# Side-chain swaps in an antibody Fv against a biotin/lipoyl-binding carrier protein

Target, a bacterial biotin/lipoyl-binding carrier protein: MTEVKAELVGNVWKITAKPGDQVAEDDVLMILESMKMEIPVTAPRAGRVSEIRVKETEVVKEGQVLVVLE

Starting Fv, with heavy (HC) and light (LC) chains each numbered sequentially: VH: QVQLQQSGPRLVRPSQTLSLTCAISGDSITNGFYRWSWIRQSPSRGLEWLGRTGVGFIRRNDYAVSVKSRITVNPDTSRNQFTLQLNSVTPEDTALYYCARMRLALRPGDSSTFDYWGQGTLVTVSS VL: QSALTQPASVSGSPGQSITISCTGTSSIDEIYFRVNWYQQHPDKAPKVLLYEVSKRASGVSSRFSGSKSGNTASLTISGLQAEDQADYHCSSRLNDGEFVFGGGTKLTVL

In silico complex, binder last:
Amino acid sequence: MTEVKAELVGNVWKITAKPGDQVAEDDVLMILESMKMEIPVTAPRAGRVSEIRVKETEVVKEGQVLVVLE
Amino acid sequence: QVQLQQSGPRLVRPSQTLSLTCAISGDSITNGFYRWSWIRQSPSRGLEWLGRTGVGFIRRNDYAVSVKSRITVNPDTSRNQFTLQLNSVTPEDTALYYCARMRLALRPGDSSTFDYWGQGTLVTVSS
Amino acid sequence: QSALTQPASVSGSPGQSITISCTGTSSIDEIYFRVNWYQQHPDKAPKVLLYEVSKRASGVSSRFSGSKSGNTASLTISGLQAEDQADYHCSSRLNDGEFVFGGGTKLTVL
């Protein structure tokens, strides 16, 4: 089990992953918006997406869990 | 327009370190949607991905198993470039070396692509 | 011994269609079998043609098309032209994140 966390404060612009998806390392799981920049959140390893813990438009904090990989 | 310009010596002696530089123009090495790779080509092995550097918030380098014990790929953000170092070379490392920009897959199931390549550097390892 | 197998050579006449195959070994999970295609003319760097199996890169002619069935991807070139004579490489990503290329296919236009 791997928790993918936000590395900065941002707004969830677009979630591209879904529960059940098989992802490779560095696949984009979602895009955050922070200070007018788009920032990809990428998978730190290959795995299956078990959970998406945030919604589009939500403001997230540094360290907040965004995605759980199995 | 993105361009990758390679530099470095073309002749390296066995047991020494092969060292190449790839300078980036038209894009930033810190752009989180890309990774920066080295790929080599030889008649016997074809195209071989060697490794890449990660930039942004997750700074992991990934290397091909065949060279993992000997390779380092380093970004230089101040010069907008990245380097290849391959230690302890043998004549088997003689190849045409390319740097390339890798565009990340934007959705699960999509593929990452090497969308811009350097001009290539033929490196001969010979005594 | 590459994880991706391509025929070594293919030939065709101007105006014909040809197909180049790229087959993943049984060690590549079909879920991770995500193929890109590159064209390489002599003494030039490779240039991306297709990504995500069938999507054409910017500026690439619609004569180039791609498909996948199981663990075999195919590049088809229709209306073959002399400038299509080149090496063609497929690539994919392994489950552990390593990138791999097929052995390459030399296309000769006769």

All structures and binding outcomes here are computed, and none was measured.

## Mutant 1: HC L104F + P108A

In CDR-H3, HC L104 packs against target D26 and V28, and HC P108 against target A17, D21 and V23. The pair of swaps greatly weakens predicted binding. No reliable complex emerges, perhaps because phenylalanine is too bulky or because alanine lacks proline's rigid ring. The starting design remains the running best.

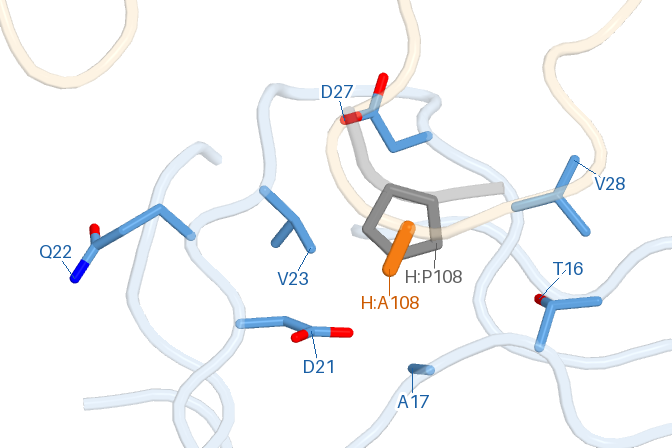
HC P108A near target A17, D21 and V23, with the old side chain gray, the new one orange and target residues blue. Only one of the repeated predictions is pictured each time, with dashes for its possible hydrogen bonds; the text goes by what most predictions agree on, which may be fewer bonds.

## Mutant 2: HC I58T + R107Y

HC I58 in CDR-H2 grazes target E7, while HC R107 in CDR-H3 grazes target T16 and V28. This mutant is a stronger predicted binder and becomes the running best. Threonine still only brushes E7 and tyrosine makes no steady contact, but HC L106 now packs against target V28. CDR-H3 may sit better, though neither swap can be credited alone.

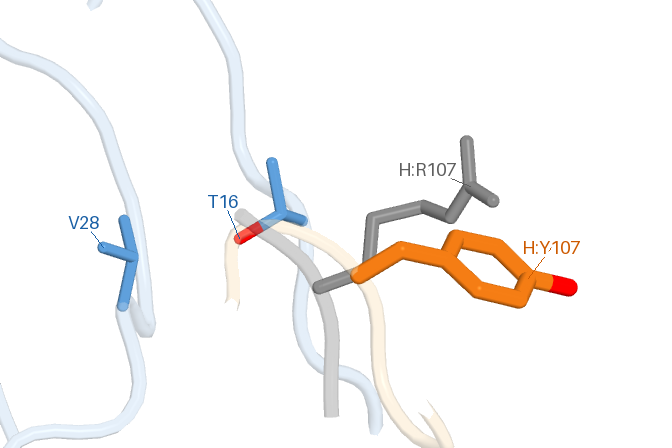
HC R107Y near target T16 and V28.

## Mutant 3: HC L104F + LC Y32L

HC L104 rests on target V28, and LC Y32 in CDR-L1 lightly touches target Q22. Relative to the running best, the swaps are expected to be highly detrimental. The binding mode becomes uncertain. Sharing HC L104F with mutant 1 suggests crowding by the ring, but that swap is isolated in neither case.

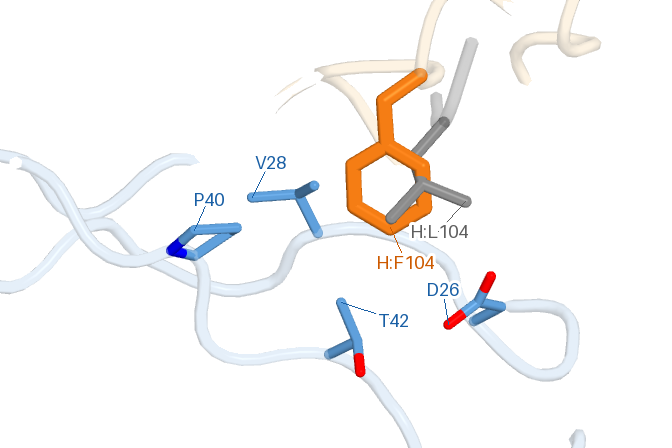
HC L104F near target D26, V28, P40 and T42.

## Mutant 4: HC R103S + LC R93Q

HC R103 in CDR-H3 has no lasting target contact, whereas LC R93 in CDR-L3 hydrogen-bonds to the backbone of target E25. According to the model, the swaps sharply decrease binding. The Fv cannot be placed reliably, possibly because it loses that bond or two positive charges against an acidic surface.

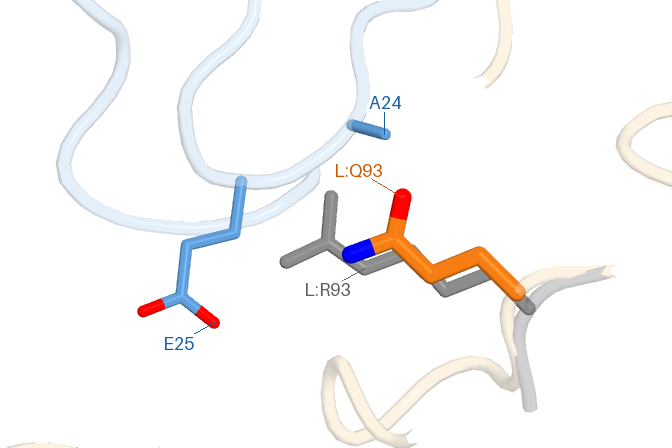
LC R93Q overlaid on the earlier pose, near target A24 and E25.

## Mutant 5: HC T113Y

HC T113 in CDR-H3 makes no steady contact with the target. The swap leaves predicted binding about unchanged and is not kept. Tyrosine does not engage the target either. HC R60 loses its salt bridges to target E25 and D26 while HC R52 gains one to E25, so one arginine may compensate for another.

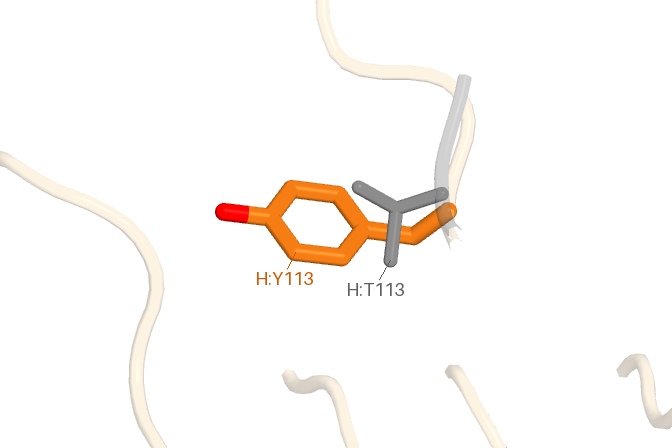
HC T113Y, with no target residue close enough to draw.

## Mutant 6: HC R52H

HC R52 in CDR-H2 packs against target D26 and forms a salt bridge with it. As a variant of the running best, this mutant is a far weaker predicted binder. Its contacts cannot be assigned, but histidine is shorter and mostly neutral, so it probably cannot maintain the bridge.

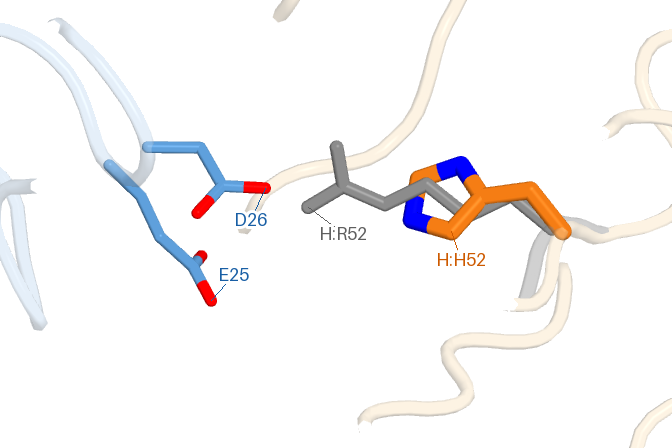
HC R52H overlaid on the earlier pose, near target E25 and D26.

## Mutant 7: HC R35S + LC G97D

HC R35 in CDR-H1 also forms a salt bridge with target D26, while LC G97 in CDR-L3 has no regular partner. The swaps are predicted to be very harmful to binding. No convincing complex results. Removing a positive charge and adding a negative one could each disfavor the target's acidic E25–D27 loop.

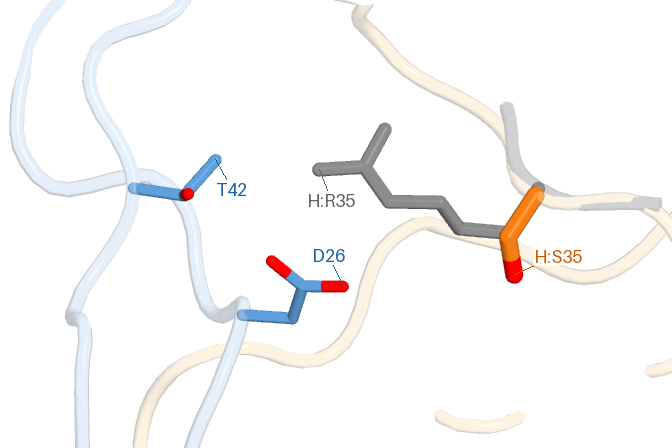
HC R35S overlaid on the earlier pose, near target D26 and T42.

## Mutant 8: HC F57R + LC G97D

HC F57 in CDR-H2 lies against target E7, L8 and I39, and LC G97 has no steady contact. In the model, the swaps greatly decrease binding. The pose is unresolved. Arginine may be a poor substitute for a ring on this largely nonpolar patch, or the added aspartate may be responsible.

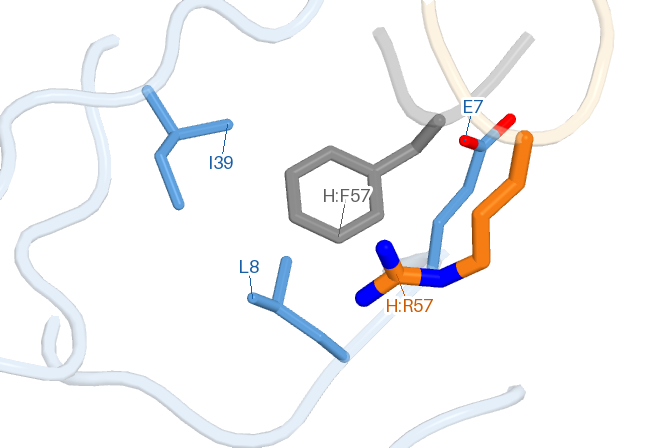
HC F57R overlaid on the earlier pose, near target E7, L8 and I39.

## Mutant 9: HC L106F

HC L106 in CDR-H3 packs against target V28, and its backbone hydrogen-bonds to target T16. The swap severely weakens predicted binding. No dependable pose remains. Since both side chains are hydrophobic, the likely problem is phenylalanine's size or flat shape.

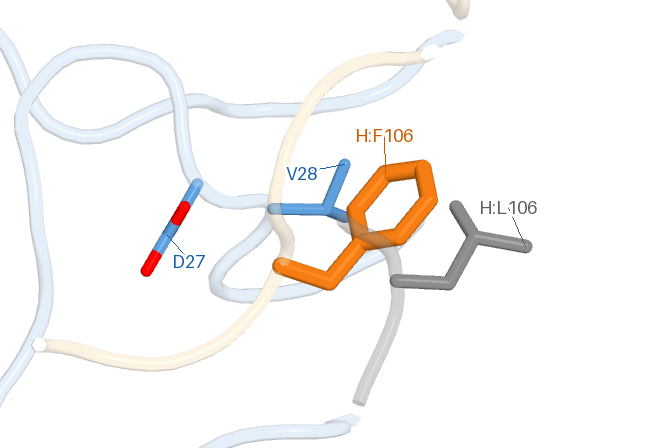
HC L106F overlaid on the earlier pose, near target D27 and V28.

## Mutant 10: HC G54Y + T58I

In CDR-H2, HC G54 has no stable target contact and HC T58 brushes target E7. The mutant is predicted to be about as effective a binder as the running best, which stays. Tyrosine finds no partner, and the restored isoleucine only grazes E7. Target D26 loses its salt bridge to HC R35 but gains one to LC R93, plausibly an even trade.

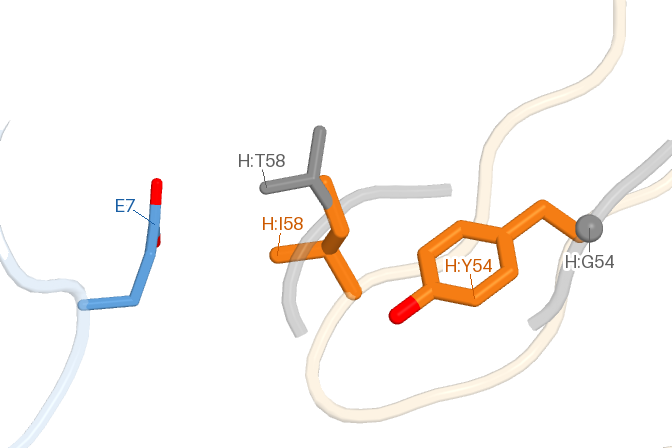
HC G54Y + T58I, shown with target E7.

## Mutant 11: HC R60I + LC R93Y

HC R60 in CDR-H2 forms salt bridges with target E25 and D26 and packs against E25 and P44. LC R93 bonds to the target E25 backbone. The swaps are expected to be strongly detrimental. The model settles on no clear arrangement, perhaps because the acidic loop loses two arginine partners at once.

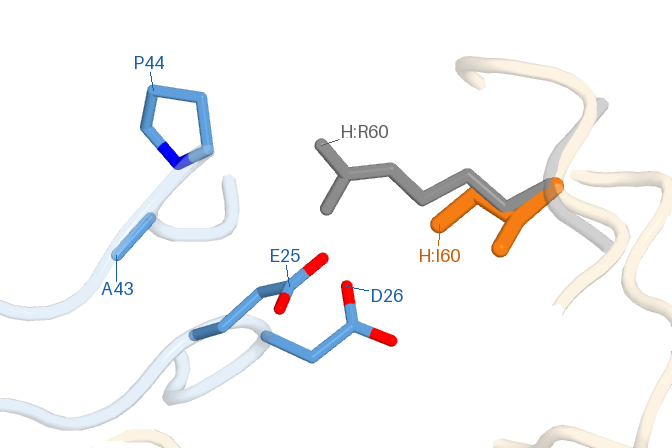
HC R60I overlaid on the earlier pose, near target E25, D26 and P44.

## Mutant 12: LC G97S

LC G97 makes no steady target contact. According to the model, the swap greatly increases binding, and this mutant becomes the running best. Serine itself only grazes target E25. However, LC Y32 and R93 now pack against target A24, and LC D96 hydrogen-bonds to the E25 backbone. Serine is less flexible than glycine and may hold CDR-L3 in a shape that lets nearby residues engage.

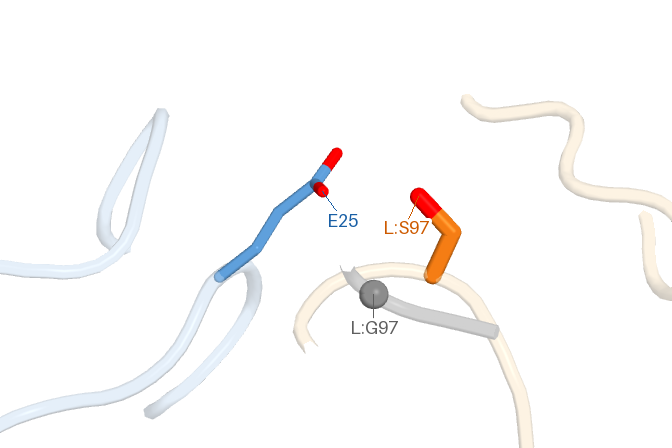
LC G97S near target E25.

## Mutant 13: HC F57Y + LC R34V

HC F57 rests against target E7 and L8, and LC R34 in CDR-L1 forms a salt bridge with target D27. The swaps greatly weaken predicted binding. The new contacts are uncertain. Valine cannot form the bridge, which is a plausible cause, though tyrosine's hydroxyl could also fit poorly.

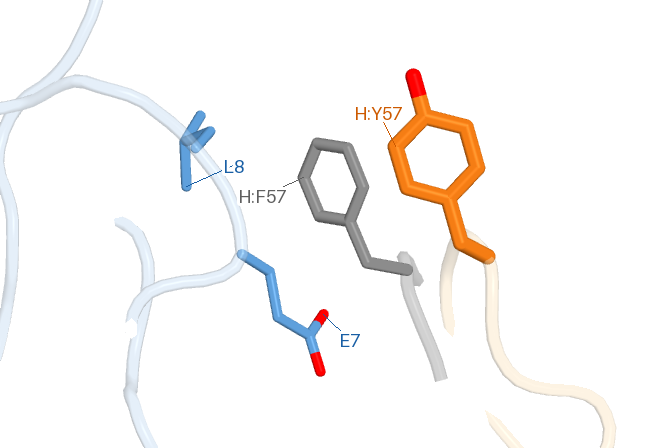
HC F57Y overlaid on the earlier pose, near target E7 and L8.

## Mutant 14: LC R34P + D96Y

LC R34 pairs with target D27. LC D96 packs against target E25 and A46 and hydrogen-bonds to both backbones, despite sharing E25's charge. This mutant is a much weaker predicted binder. It has no well-defined pose. Proline removes a charge and may distort CDR-L1, while tyrosine may be too large to reproduce aspartate's bonds.

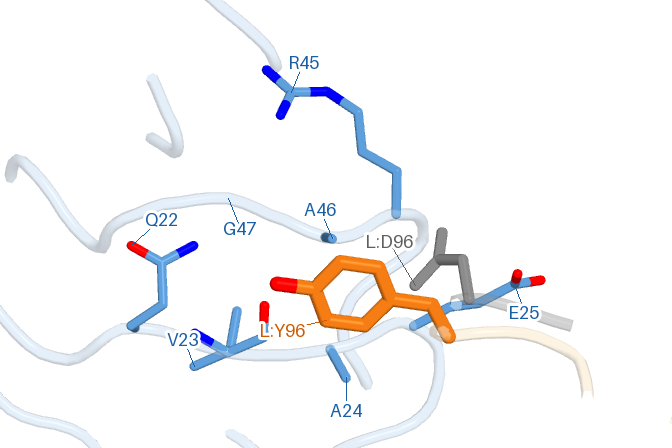
LC D96Y overlaid on the earlier pose, near target A24, E25, R45 and A46.

## Mutant 15: HC F33H

HC F33 in CDR-H1 covers the target strand residues I31, E38 and P40. Relative to the running best, the swap is expected to be highly detrimental. No trustworthy complex is obtained. Histidine keeps a ring but is smaller and more polar, suggesting that this patch needs hydrophobic cover.

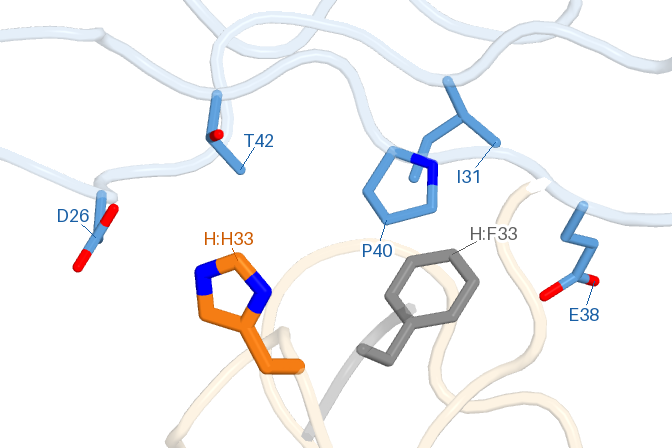
HC F33H near target I31, E38 and P40.

## Mutant 16: HC G109T + LC R93N

HC G109 in CDR-H3 skims target Q22, while LC R93 packs against target A24 and bonds to the E25 backbone. In the model, the swaps sharply decrease binding. The Fv's placement is unclear. Asparagine may lack the necessary reach and charge, or branched threonine may strain CDR-H3.

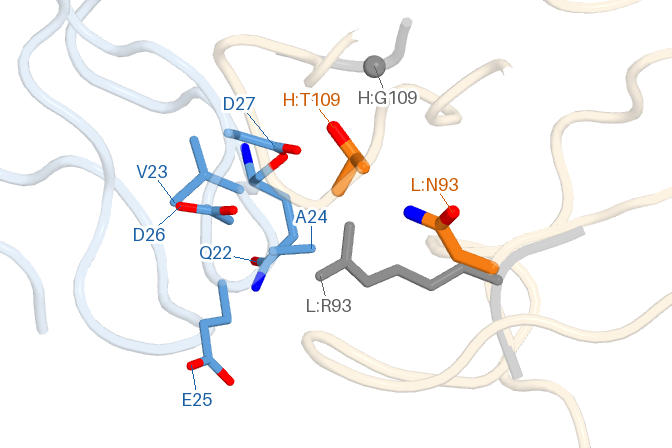
HC G109T + LC R93N overlaid on the earlier pose, near target Q22, A24 and E25.

## Mutant 17: HC Y107K

In the running best, HC Y107 packs against target T16. The swap weakens predicted binding. Lysine only brushes target T16 and V28, and HC L106 loses its packing on V28. This resembles the starting arginine, suggesting that a ring supports the loop better than a flexible, charged chain.

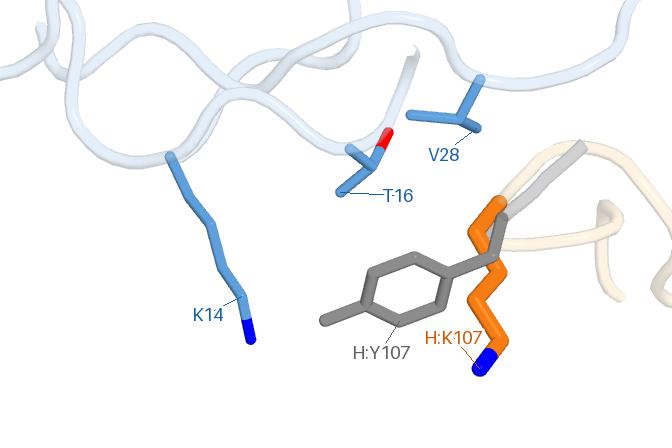
HC Y107K near target K14, T16 and V28.

## Mutant 18: HC A105D

HC A105 in CDR-H3 shares a backbone-to-backbone hydrogen bond with target V28. The mutant is a far weaker predicted binder than the running best. No credible pose emerges. Although the bond needs no side chain, aspartate probably brings unfavorable bulk and charge close to target D26 and D27.

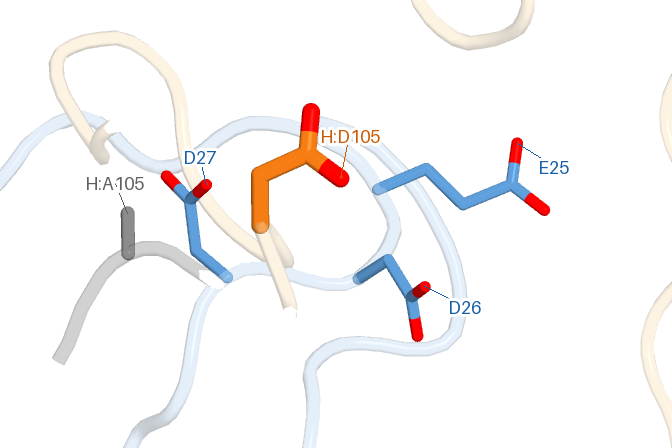
HC A105D overlaid on the earlier pose, near target E25, D26 and D27.

## The overall best design

Mutant 12 is the overall best. It carries HC I58T + HC R107Y + LC G97S and is predicted to bind far better than the starting Fv, with a confidently modelled interface.

Final sequence: VH: QVQLQQSGPRLVRPSQTLSLTCAISGDSITNGFYRWSWIRQSPSRGLEWLGRTGVGFTRRNDYAVSVKSRITVNPDTSRNQFTLQLNSVTPEDTALYYCARMRLALYPGDSSTFDYWGQGTLVTVSS VL: QSALTQPASVSGSPGQSITISCTGTSSIDEIYFRVNWYQQHPDKAPKVLLYEVSKRASGVSSRFSGSKSGNTASLTISGLQAEDQADYHCSSRLNDSEFVFGGGTKLTVL

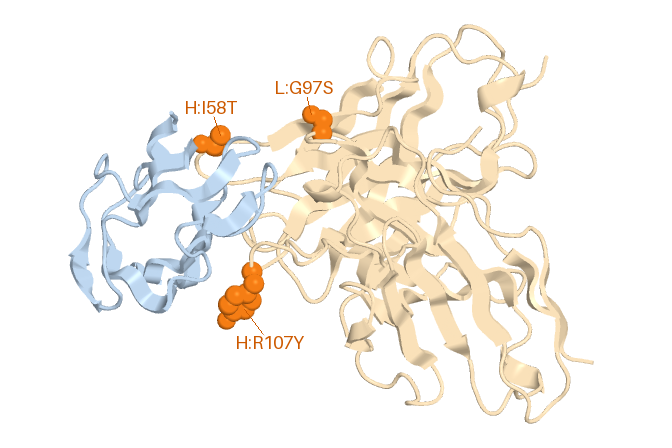
The final complex, with the target pale blue, the binder pale orange and side chains that differ from the start as orange spheres.

## What this target wants from a binder

The predictions favor arginines around the target's acidic loop: HC R35, R52 and R60 at D26, LC R34 at D27, and LC R93 at the E25 backbone. Only HC R52 is tested alone, and some salt bridges can trade places at little predicted cost.

They also favor closely fitted nonpolar side chains: HC F33 on target I31 and P40, HC F57 on target L8, HC L104 and L106 on target V28, and HC P108 on target A17 and V23. Small, neutral HC A105 suits the backbone pairing with target V28, and aromatic HC Y107 suits target T16. Serine is preferred to glycine at LC 97, apparently because it helps LC Y32, R93 and D96 meet target A24 and E25.

The predictions argue against removing positive charge or adding negative charge near the acidic loop, although LC D96 shows that an aspartate bonded to the target backbone can be accommodated. They also disfavor enlarging the CDR-H3 leucines to phenylalanine and making the contacting phenylalanines more polar, with the clearest evidence at HC 106 and HC 33.